Nanobody designs against a Methanobrevibacter VapC family toxin

The target was a VapC family toxin from a type II toxin-antitoxin system of Methanobrevibacter.

Target sequence: MKYFLDTTFIVALFVSNDQWHSQSLKVYNRIKNHELVISNLVIAETVTVLKNKLKTKDISEIYNNLGNIFRVIDDNLIFDEAMDIFTKYDSTISFFDAMYVAVSKKEGINEIVSFDSDFDKIDGIVRVH

Starting nanobody (VHH), numbered sequentially along the chain: QVQLQESGGGLVQAGGSLRLSCAASGSTFNIATLGWYRQAPGKQRELVAHSLMFGTLDYADSVKGRFTISRDNAKNTVYLQMNSLKPEDTAVYYCNALVQSRYTPPYDYWGQGTQVTVSS

Here is the predicted structure of the unmutated complex.
Amino acid sequence: MKYFLDTTFIVALFVSNDQWHSQSLKVYNRIKNHELVISNLVIAETVTVLKNKLKTKDISEIYNNLGNIFRVIDDNLIFDEAMDIFTKYDSTISFFDAMYVAVSKKEGINEIVSFDSDFDKIDGIVRVH
Amino acid sequence: QVQLQESGGGLVQAGGSLRLSCAASGSTFNIATLGWYRQAPGKQRELVAHSLMFGTLDYADSVKGRFTISRDNAKNTVYLQMNSLKPEDTAVYYCNALVQSRYTPPYDYWGQGTQVTVSS
């Protein structure tokens, strides 16, 4: 089984005072023996979100090591597909979420691990939370 | 390949303490989790504690406040400090390493187990 991990899950897992931290541990223990996948955009968004949550040294450590423990898929050429998804849902999901849906579908991944309920309305995607 | 060598088990009185050690050899990067499971007779193997990368720690509810996991990266060793031991902590304790990298699927490595027996 392949699981795409979005930024909300990554932040919850590695920030101990995040509101979803305890739930993220339960989810991680359920999925950890499967292929866990992120994209380049997840890395960028994670670093950005963390600037108000962690010290720079800790953020740098996460940045340097995310690609060592998770598979990182290439999302450089997915913008047109993401825009199609964004348009299909009438801008009711963020473009970042549209990117995550587009890259997941391209890679044959149906399971997105996220605490963002916006994924619940996406055809062909099962949100794991 | 990762090889795991456990030590520190034994017989102890209720209320006592033990410290388990597990030395991991082989590649030490790409270890997503490193920690401890236990299995009592007639029961399923259960998570006791593990350390994720970046300092995230996870404990079973039954051991919170009594057990402490720690990691010495220089020695590639994980420790489980077990305090206030109870007879229900009696089990074989297994070291576990979950290895995952950008290019390989996840794989669990297990130690041989070490017996912990807590007498009343």

All structures and outcomes here came from computed predictions of the interface, and no affinity was measured.

1. M53V/D58L/R102F made the nanobody far less likely to bind, by the model, than the starting design, which remained the reference. In that reference, binder M53 lay against target N65 and I69, binder D58 touched target L25 and hydrogen-bonded to N29, and binder R102 bonded to the backbone of target G67. The mutant could not be placed reliably. Leucine and phenylalanine side chains cannot form those hydrogen bonds, a plausible cost, although no one mutation could be blamed.

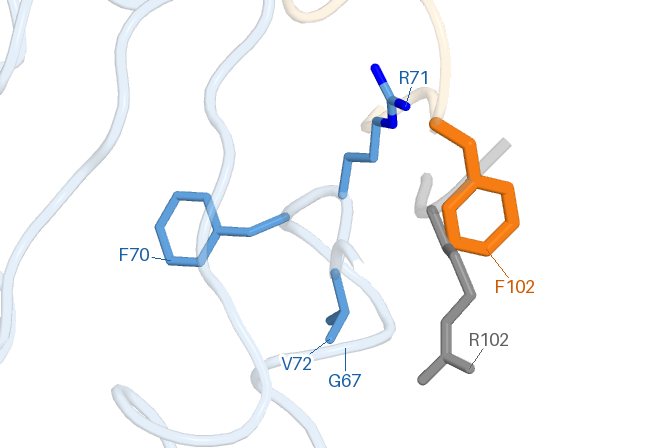
R102F near target G67, F70, R71 and V72, with the mutant laid onto the reference pose (old side chain gray, new one orange, target residues blue). Here and below, any dashes link polar atoms that lie close in one sampled model; the description keeps to bonds found in a majority of the models.

2. With F54Y/L57F/P106V, the model rated binding far less likely. Binder F54 in CDR2 had nestled among target F14, E61, I62, N65 and I69, and binder P106 in CDR3 had rested on target N33 and H34, while binder L57 only grazed target L25. No dependable pose emerged for the mutant. A hydroxyl in a largely hydrophobic site, or the loss of proline's rigidity, may have been responsible.

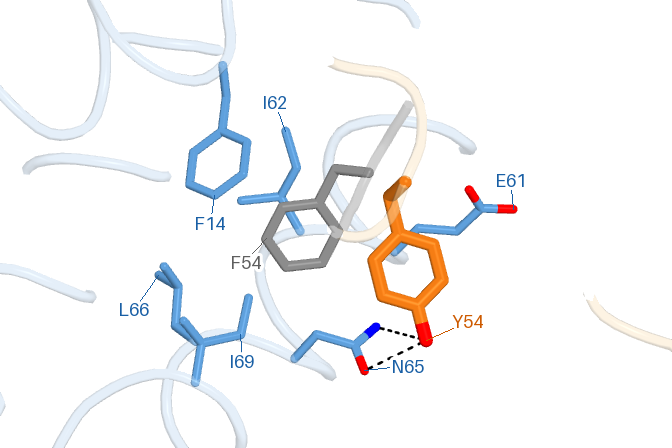
F54Y beside target F14, E61, I62, N65, L66 and I69.

3. The M53L/D108T design was less likely to bind, by the model, and was set aside. It exchanged the flexible methionine lying on target N65 and I69 for a branched leucine, and removed the binder carboxylate that hydrogen-bonded to target N33. Either could have mattered, but the mutant's placement was too uncertain to reveal its contacts.

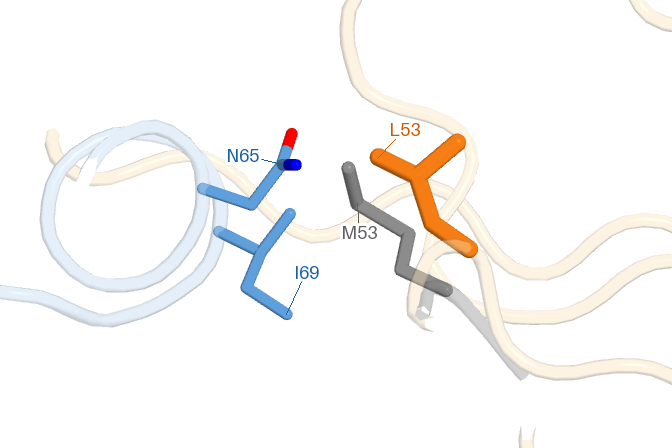
M53L next to target N65 and I69.

4. T56V/T104E raised the modelled likelihood of binding and gave the new reference. Binder T56 had hydrogen-bonded to the backbone of target L13, whereas valine, similar in shape but nonpolar, leaned on target F14. Binder F29 also gained contact with target N68. Position 104 had no lasting contact before or after, so hydrophobic packing at 56 seemed the likelier explanation, though the mutations were not tested apart.

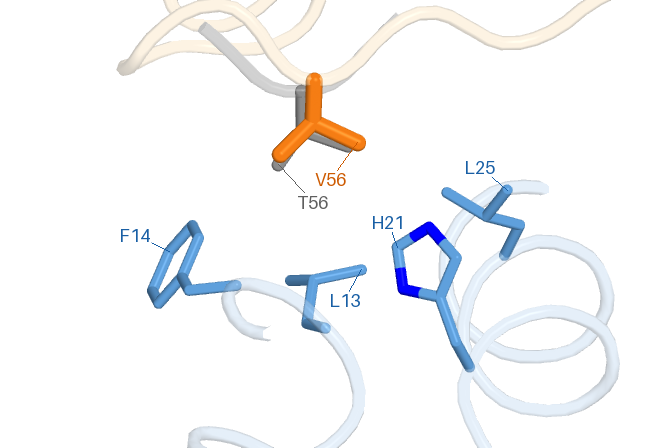
T56V with target L13, F14, H21 and L25.

5. Binding became far less likely in the model with F54N/D58T/D108F. In the reference, the ring of binder F54 met target F14, E61, I62 and N65, while binder D58 and D108 hydrogen-bonded to target N29 and N33, respectively. The mutant had no credible pose. Giving up a large nonpolar surface and both carboxylates probably weakened several parts of the interface at once.

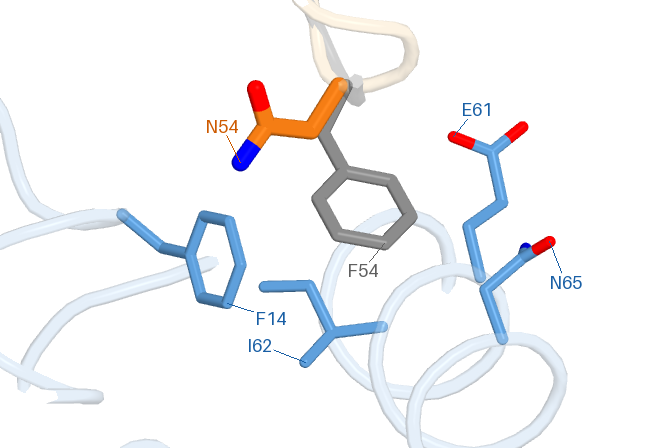
F54N, with the mutant overlaid on the reference pose, near target F14, E61, I62 and N65.

6. S101H alone left the design less likely to bind, by the model. The binder's serine had brushed target N68 and I69, but histidine held no steady contact, and binder F29 came away from target N68. The bulkier ring may have fitted this part of CDR3 poorly. The reference kept its serine.

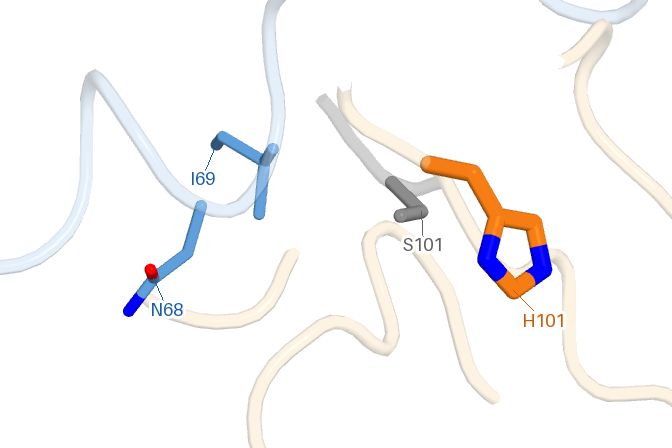
S101H alongside target N68 and I69.

7. The model judged L52I more likely to bind, and the mutation was carried forward. Binder L52 had reached target L13, L25 and Y28, while isoleucine touched only Y28, and neighbouring binder M53 gained contact with target F70. The benefit belonged to this mutation even though its own reach narrowed. Branching closer to the backbone may have settled CDR2 more favorably while keeping a hydrophobic group against the target's tyrosine.

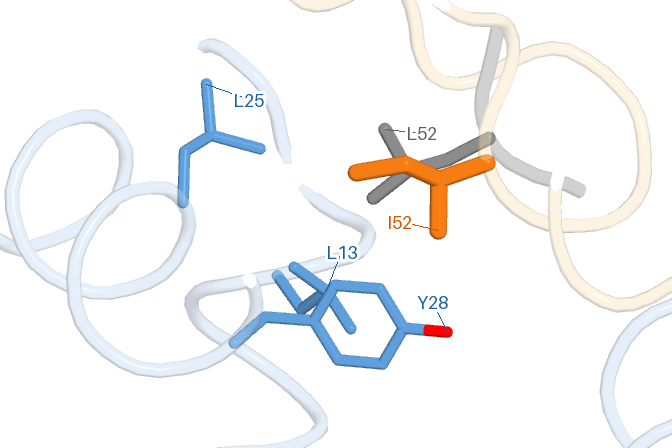
L52I near target L13, L25 and Y28.

8. F29S/M53W/Y103N was more likely to bind, by the model, and became the reference. Binder M53 had contacted target F14, Y28, I69 and F70, and tryptophan retained F14 and I69. Binder S29 lacked the phenylalanine's contact with target N68, binder A32 lost its contact with target I69, and position 103 had no stable partner in either design. A broad indole ring may have suited the hydrophobic patch, but the contacts alone did not explain the gain, and no mutation was isolated.

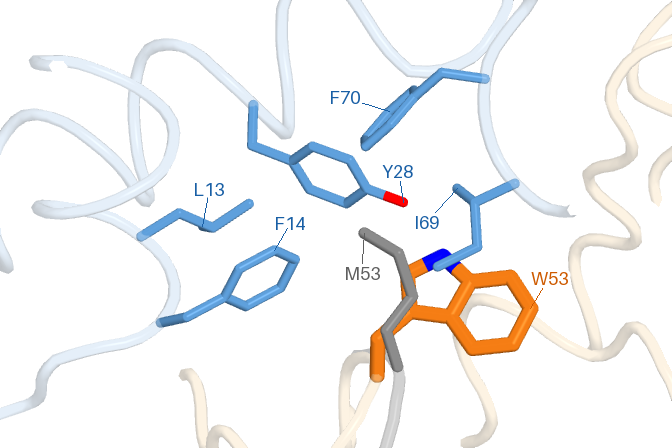
M53W among target L13, F14, Y28, I69 and F70.

9. D58M/P106S sharply lowered the predicted likelihood of binding. Binder M58 still touched target L25, but the aspartate's hydrogen bond to target N29 disappeared, as did the one from binder H50 to the same residue. Binder S106 kept the proline's contact with target N33 and lost H34. This suggested that D58 and H50 worked together around target N29, although the loss of proline could also have accounted for the decline.

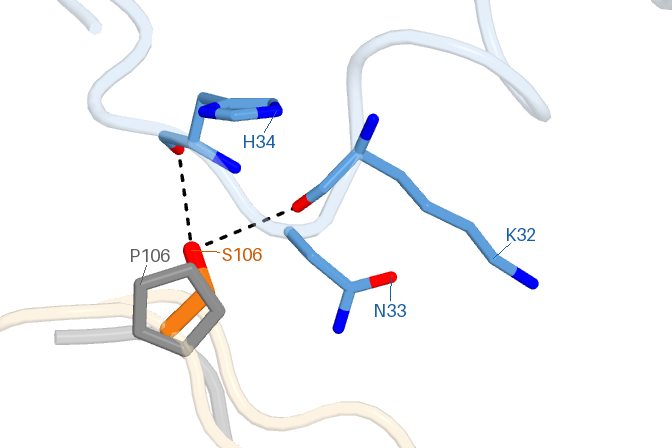
P106S beside target K32, N33 and H34.

10. With V99T/S101D, binding was more likely by the model, and both mutations entered the reference. Binder position 99 had no persistent target contact as valine or threonine, and D101 skimmed target N68 and I69 just as serine had. The contacts did not account for the improvement. An effect on the shape or charge of CDR3 was possible, from either mutation.

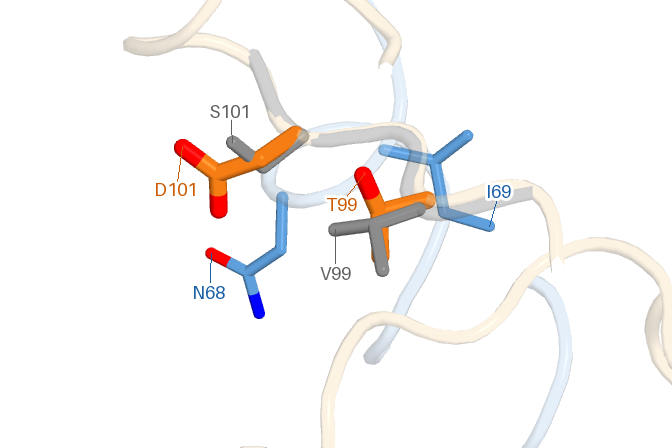
S101D and V99T with target N68 and I69.

11. F54K/R102K came out less likely to bind in the model. Binder K54 held none of the phenylalanine's contacts around target F14, I62 and I69, as might be expected of a charged group at a hydrophobic site. Binder R102 had bonded to the backbone of target G67, lain against N68, and made backbone-to-backbone hydrogen bonds with N68 and I69. Lysine preserved only the bond to I69. New contacts from binder W53 to target F70 and binder Q100 to target I69 evidently did not compensate.

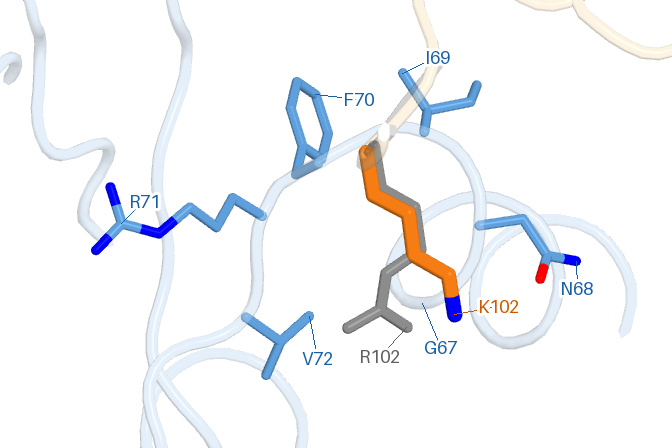
R102K along target G67, N68, I69, F70, R71 and V72.

12. The single mutation P106I made binding far less likely, by the model. The binder's proline had sat against target N33 and H34, and with isoleucine the complex could not be modelled with confidence. Nonpolar bulk was therefore no substitute. Proline's compact ring or its restraint on the CDR3 backbone probably mattered, consistent with the declines of the designs containing P106V and P106S.

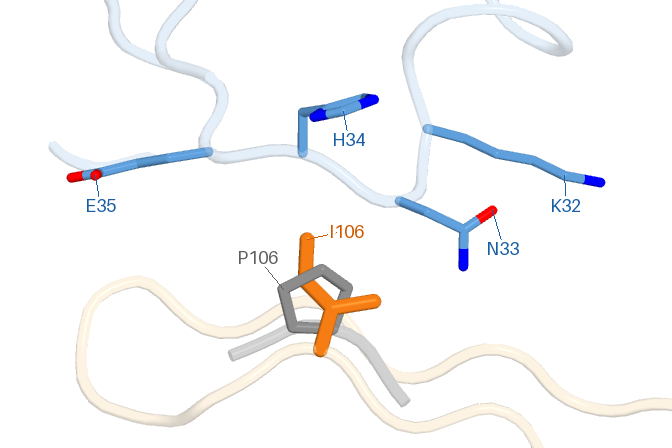
P106I near target K32, N33, H34 and E35.

13. For I52N/Q100M, the model found binding far less likely. Binder I52 and Q100 had both pressed against target Y28, and the glutamine also hydrogen-bonded to Y28 and to the backbone of target K32. The mutant yielded no trustworthy pose. Making position 52 polar and removing the amide at 100 plausibly spoiled both kinds of interaction with the tyrosine, though their shares were unknown.

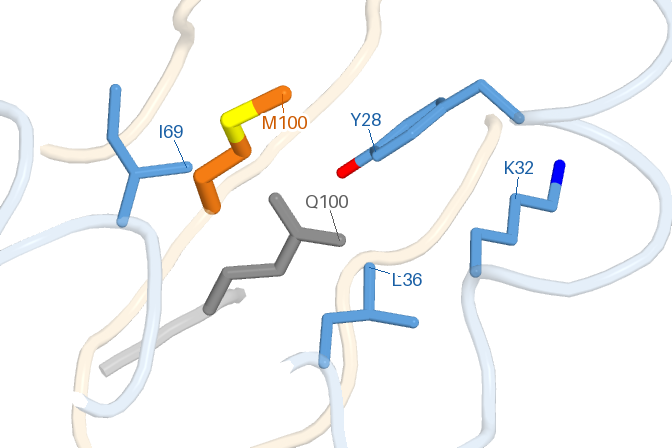
Q100M with target Y28, K32, L36 and I69.

14. The F54W/D101T design was far less likely to bind, according to the model. Of the phenylalanine's target partners, binder W54 kept only N65, suggesting that the larger ring did not fit. Binder T101 still grazed target N68 and I69. Binder Q100 stopped packing against target Y28, and binder R102 lost its packing with target N68 and its backbone bond to I69. Binder W53 and Q100 picked up target F70 and I69, respectively, without rescuing the design.

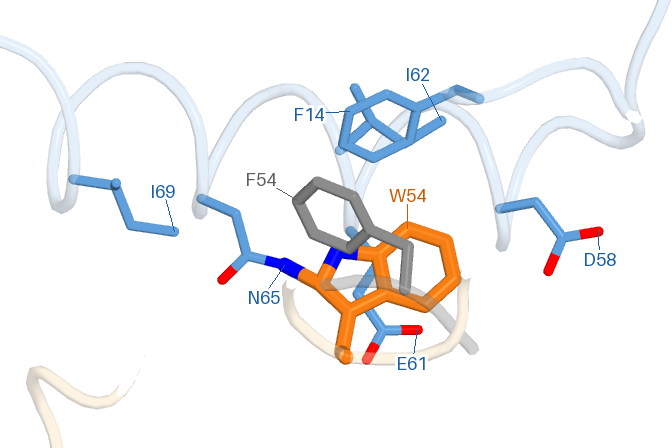
F54W beside the target's F14, D58, E61, I62, N65 and I69.

15. F54Y/D101K left the modelled likelihood of binding far below that of the reference. Binder Y54 made no sustained contact where phenylalanine had been well seated, and K101 remained at the fringe of target N68 and I69. Binder H50 lost contact with target K32, while binder W53 gained target F70. As in design 2, the added hydroxyl may have been unwelcome, but reversing the charge at 101 could also have contributed.

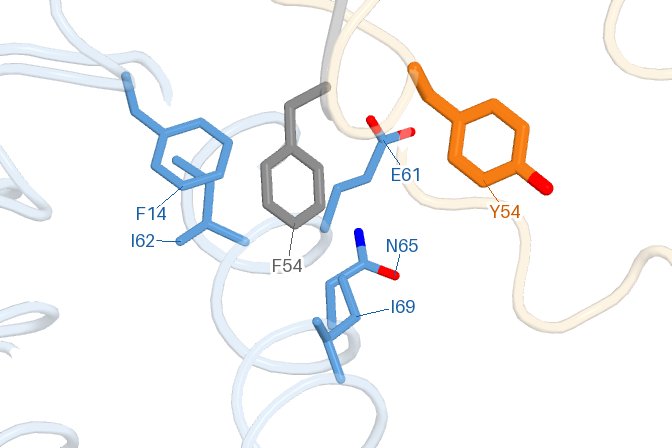
F54Y near target F14, E61, I62, N65 and I69.

16. By the model, L98I/D101Y was far less likely to bind. Binder I98 lay against target K32 as leucine had, while Y101 kept a faint contact with target I69 but not N68. Binder Q100 lost its hydrogen bond and packing with target Y28, and binder R102 lost its backbone bond to target N68. In exchange, binder T33 bonded to target Y28, and binder W53 and V56 reached target F70 and L13, respectively. A ring at 101 may have disturbed CDR3, in keeping with S101H, though L98I could not be excluded.

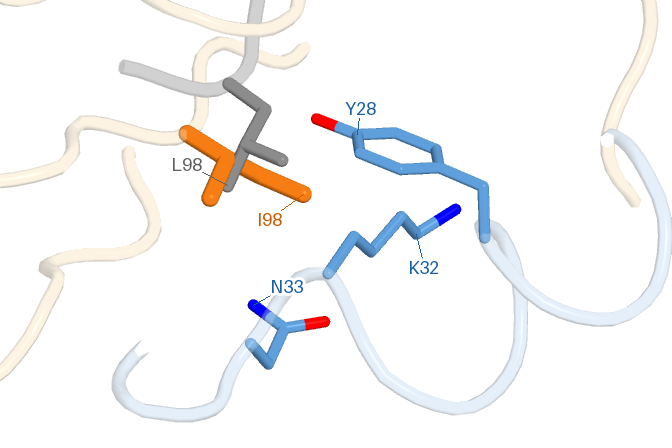
L98I next to target Y28, K32 and N33.

The best overall was design 10, which carried F29S/L52I/M53W/T56V/V99T/S101D/Y103N/T104E. It was far more likely to bind than the starting nanobody, by the model, and its interface was predicted with confidence.

Final sequence: QVQLQESGGGLVQAGGSLRLSCAASGSTSNIATLGWYRQAPGKQRELVAHSIWFGVLDYADSVKGRFTISRDNAKNTVYLQMNSLKPEDTAVYYCNALTQDRNEPPYDYWGQGTQVTVSS

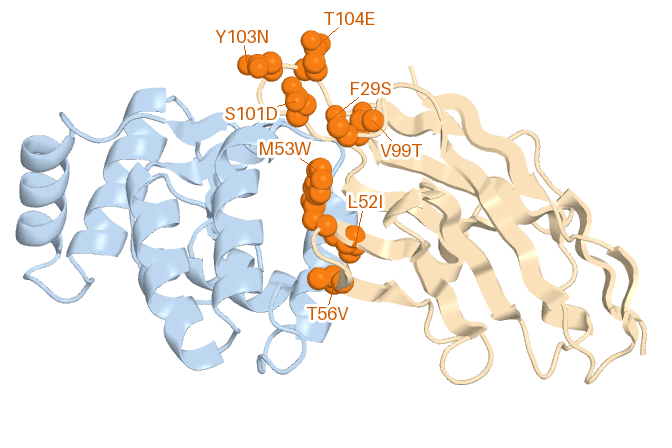
The whole final complex, with the target pale blue, the binder pale orange and side chains that differ from the start as orange spheres.

Against this target, the predictions favored a hydrophobic CDR2 face: binder I52 on target Y28, binder W53 and V56 on target F14, and binder F54 among target F14, E61, I62, N65 and I69. Of these, only I52 was tested alone. Polar groups flanked this face, with binder H50 and D58 bonding to target N29, and framework Y37 to target K32.

In CDR3, the favored arrangement had an aliphatic side chain at 98 on target K32, the Q100 amide between target Y28 and the K32 backbone, and R102 along the backbone of target G67 to I69. Binder P106 rested on target N33 and H34, and binder D108 bonded to N33. The best design had a small acidic residue at 101, despite little direct contact there.

The predictions argued most directly against isoleucine in place of P106 and histidine at 101. Every design that replaced F54 (with tyrosine, tryptophan, asparagine or lysine), or that gave up D58, Q100, R102 or D108, also fared worse, though always alongside other mutations. Overall, the model favored preserving those residues while adjusting the nonpolar side chains around F54.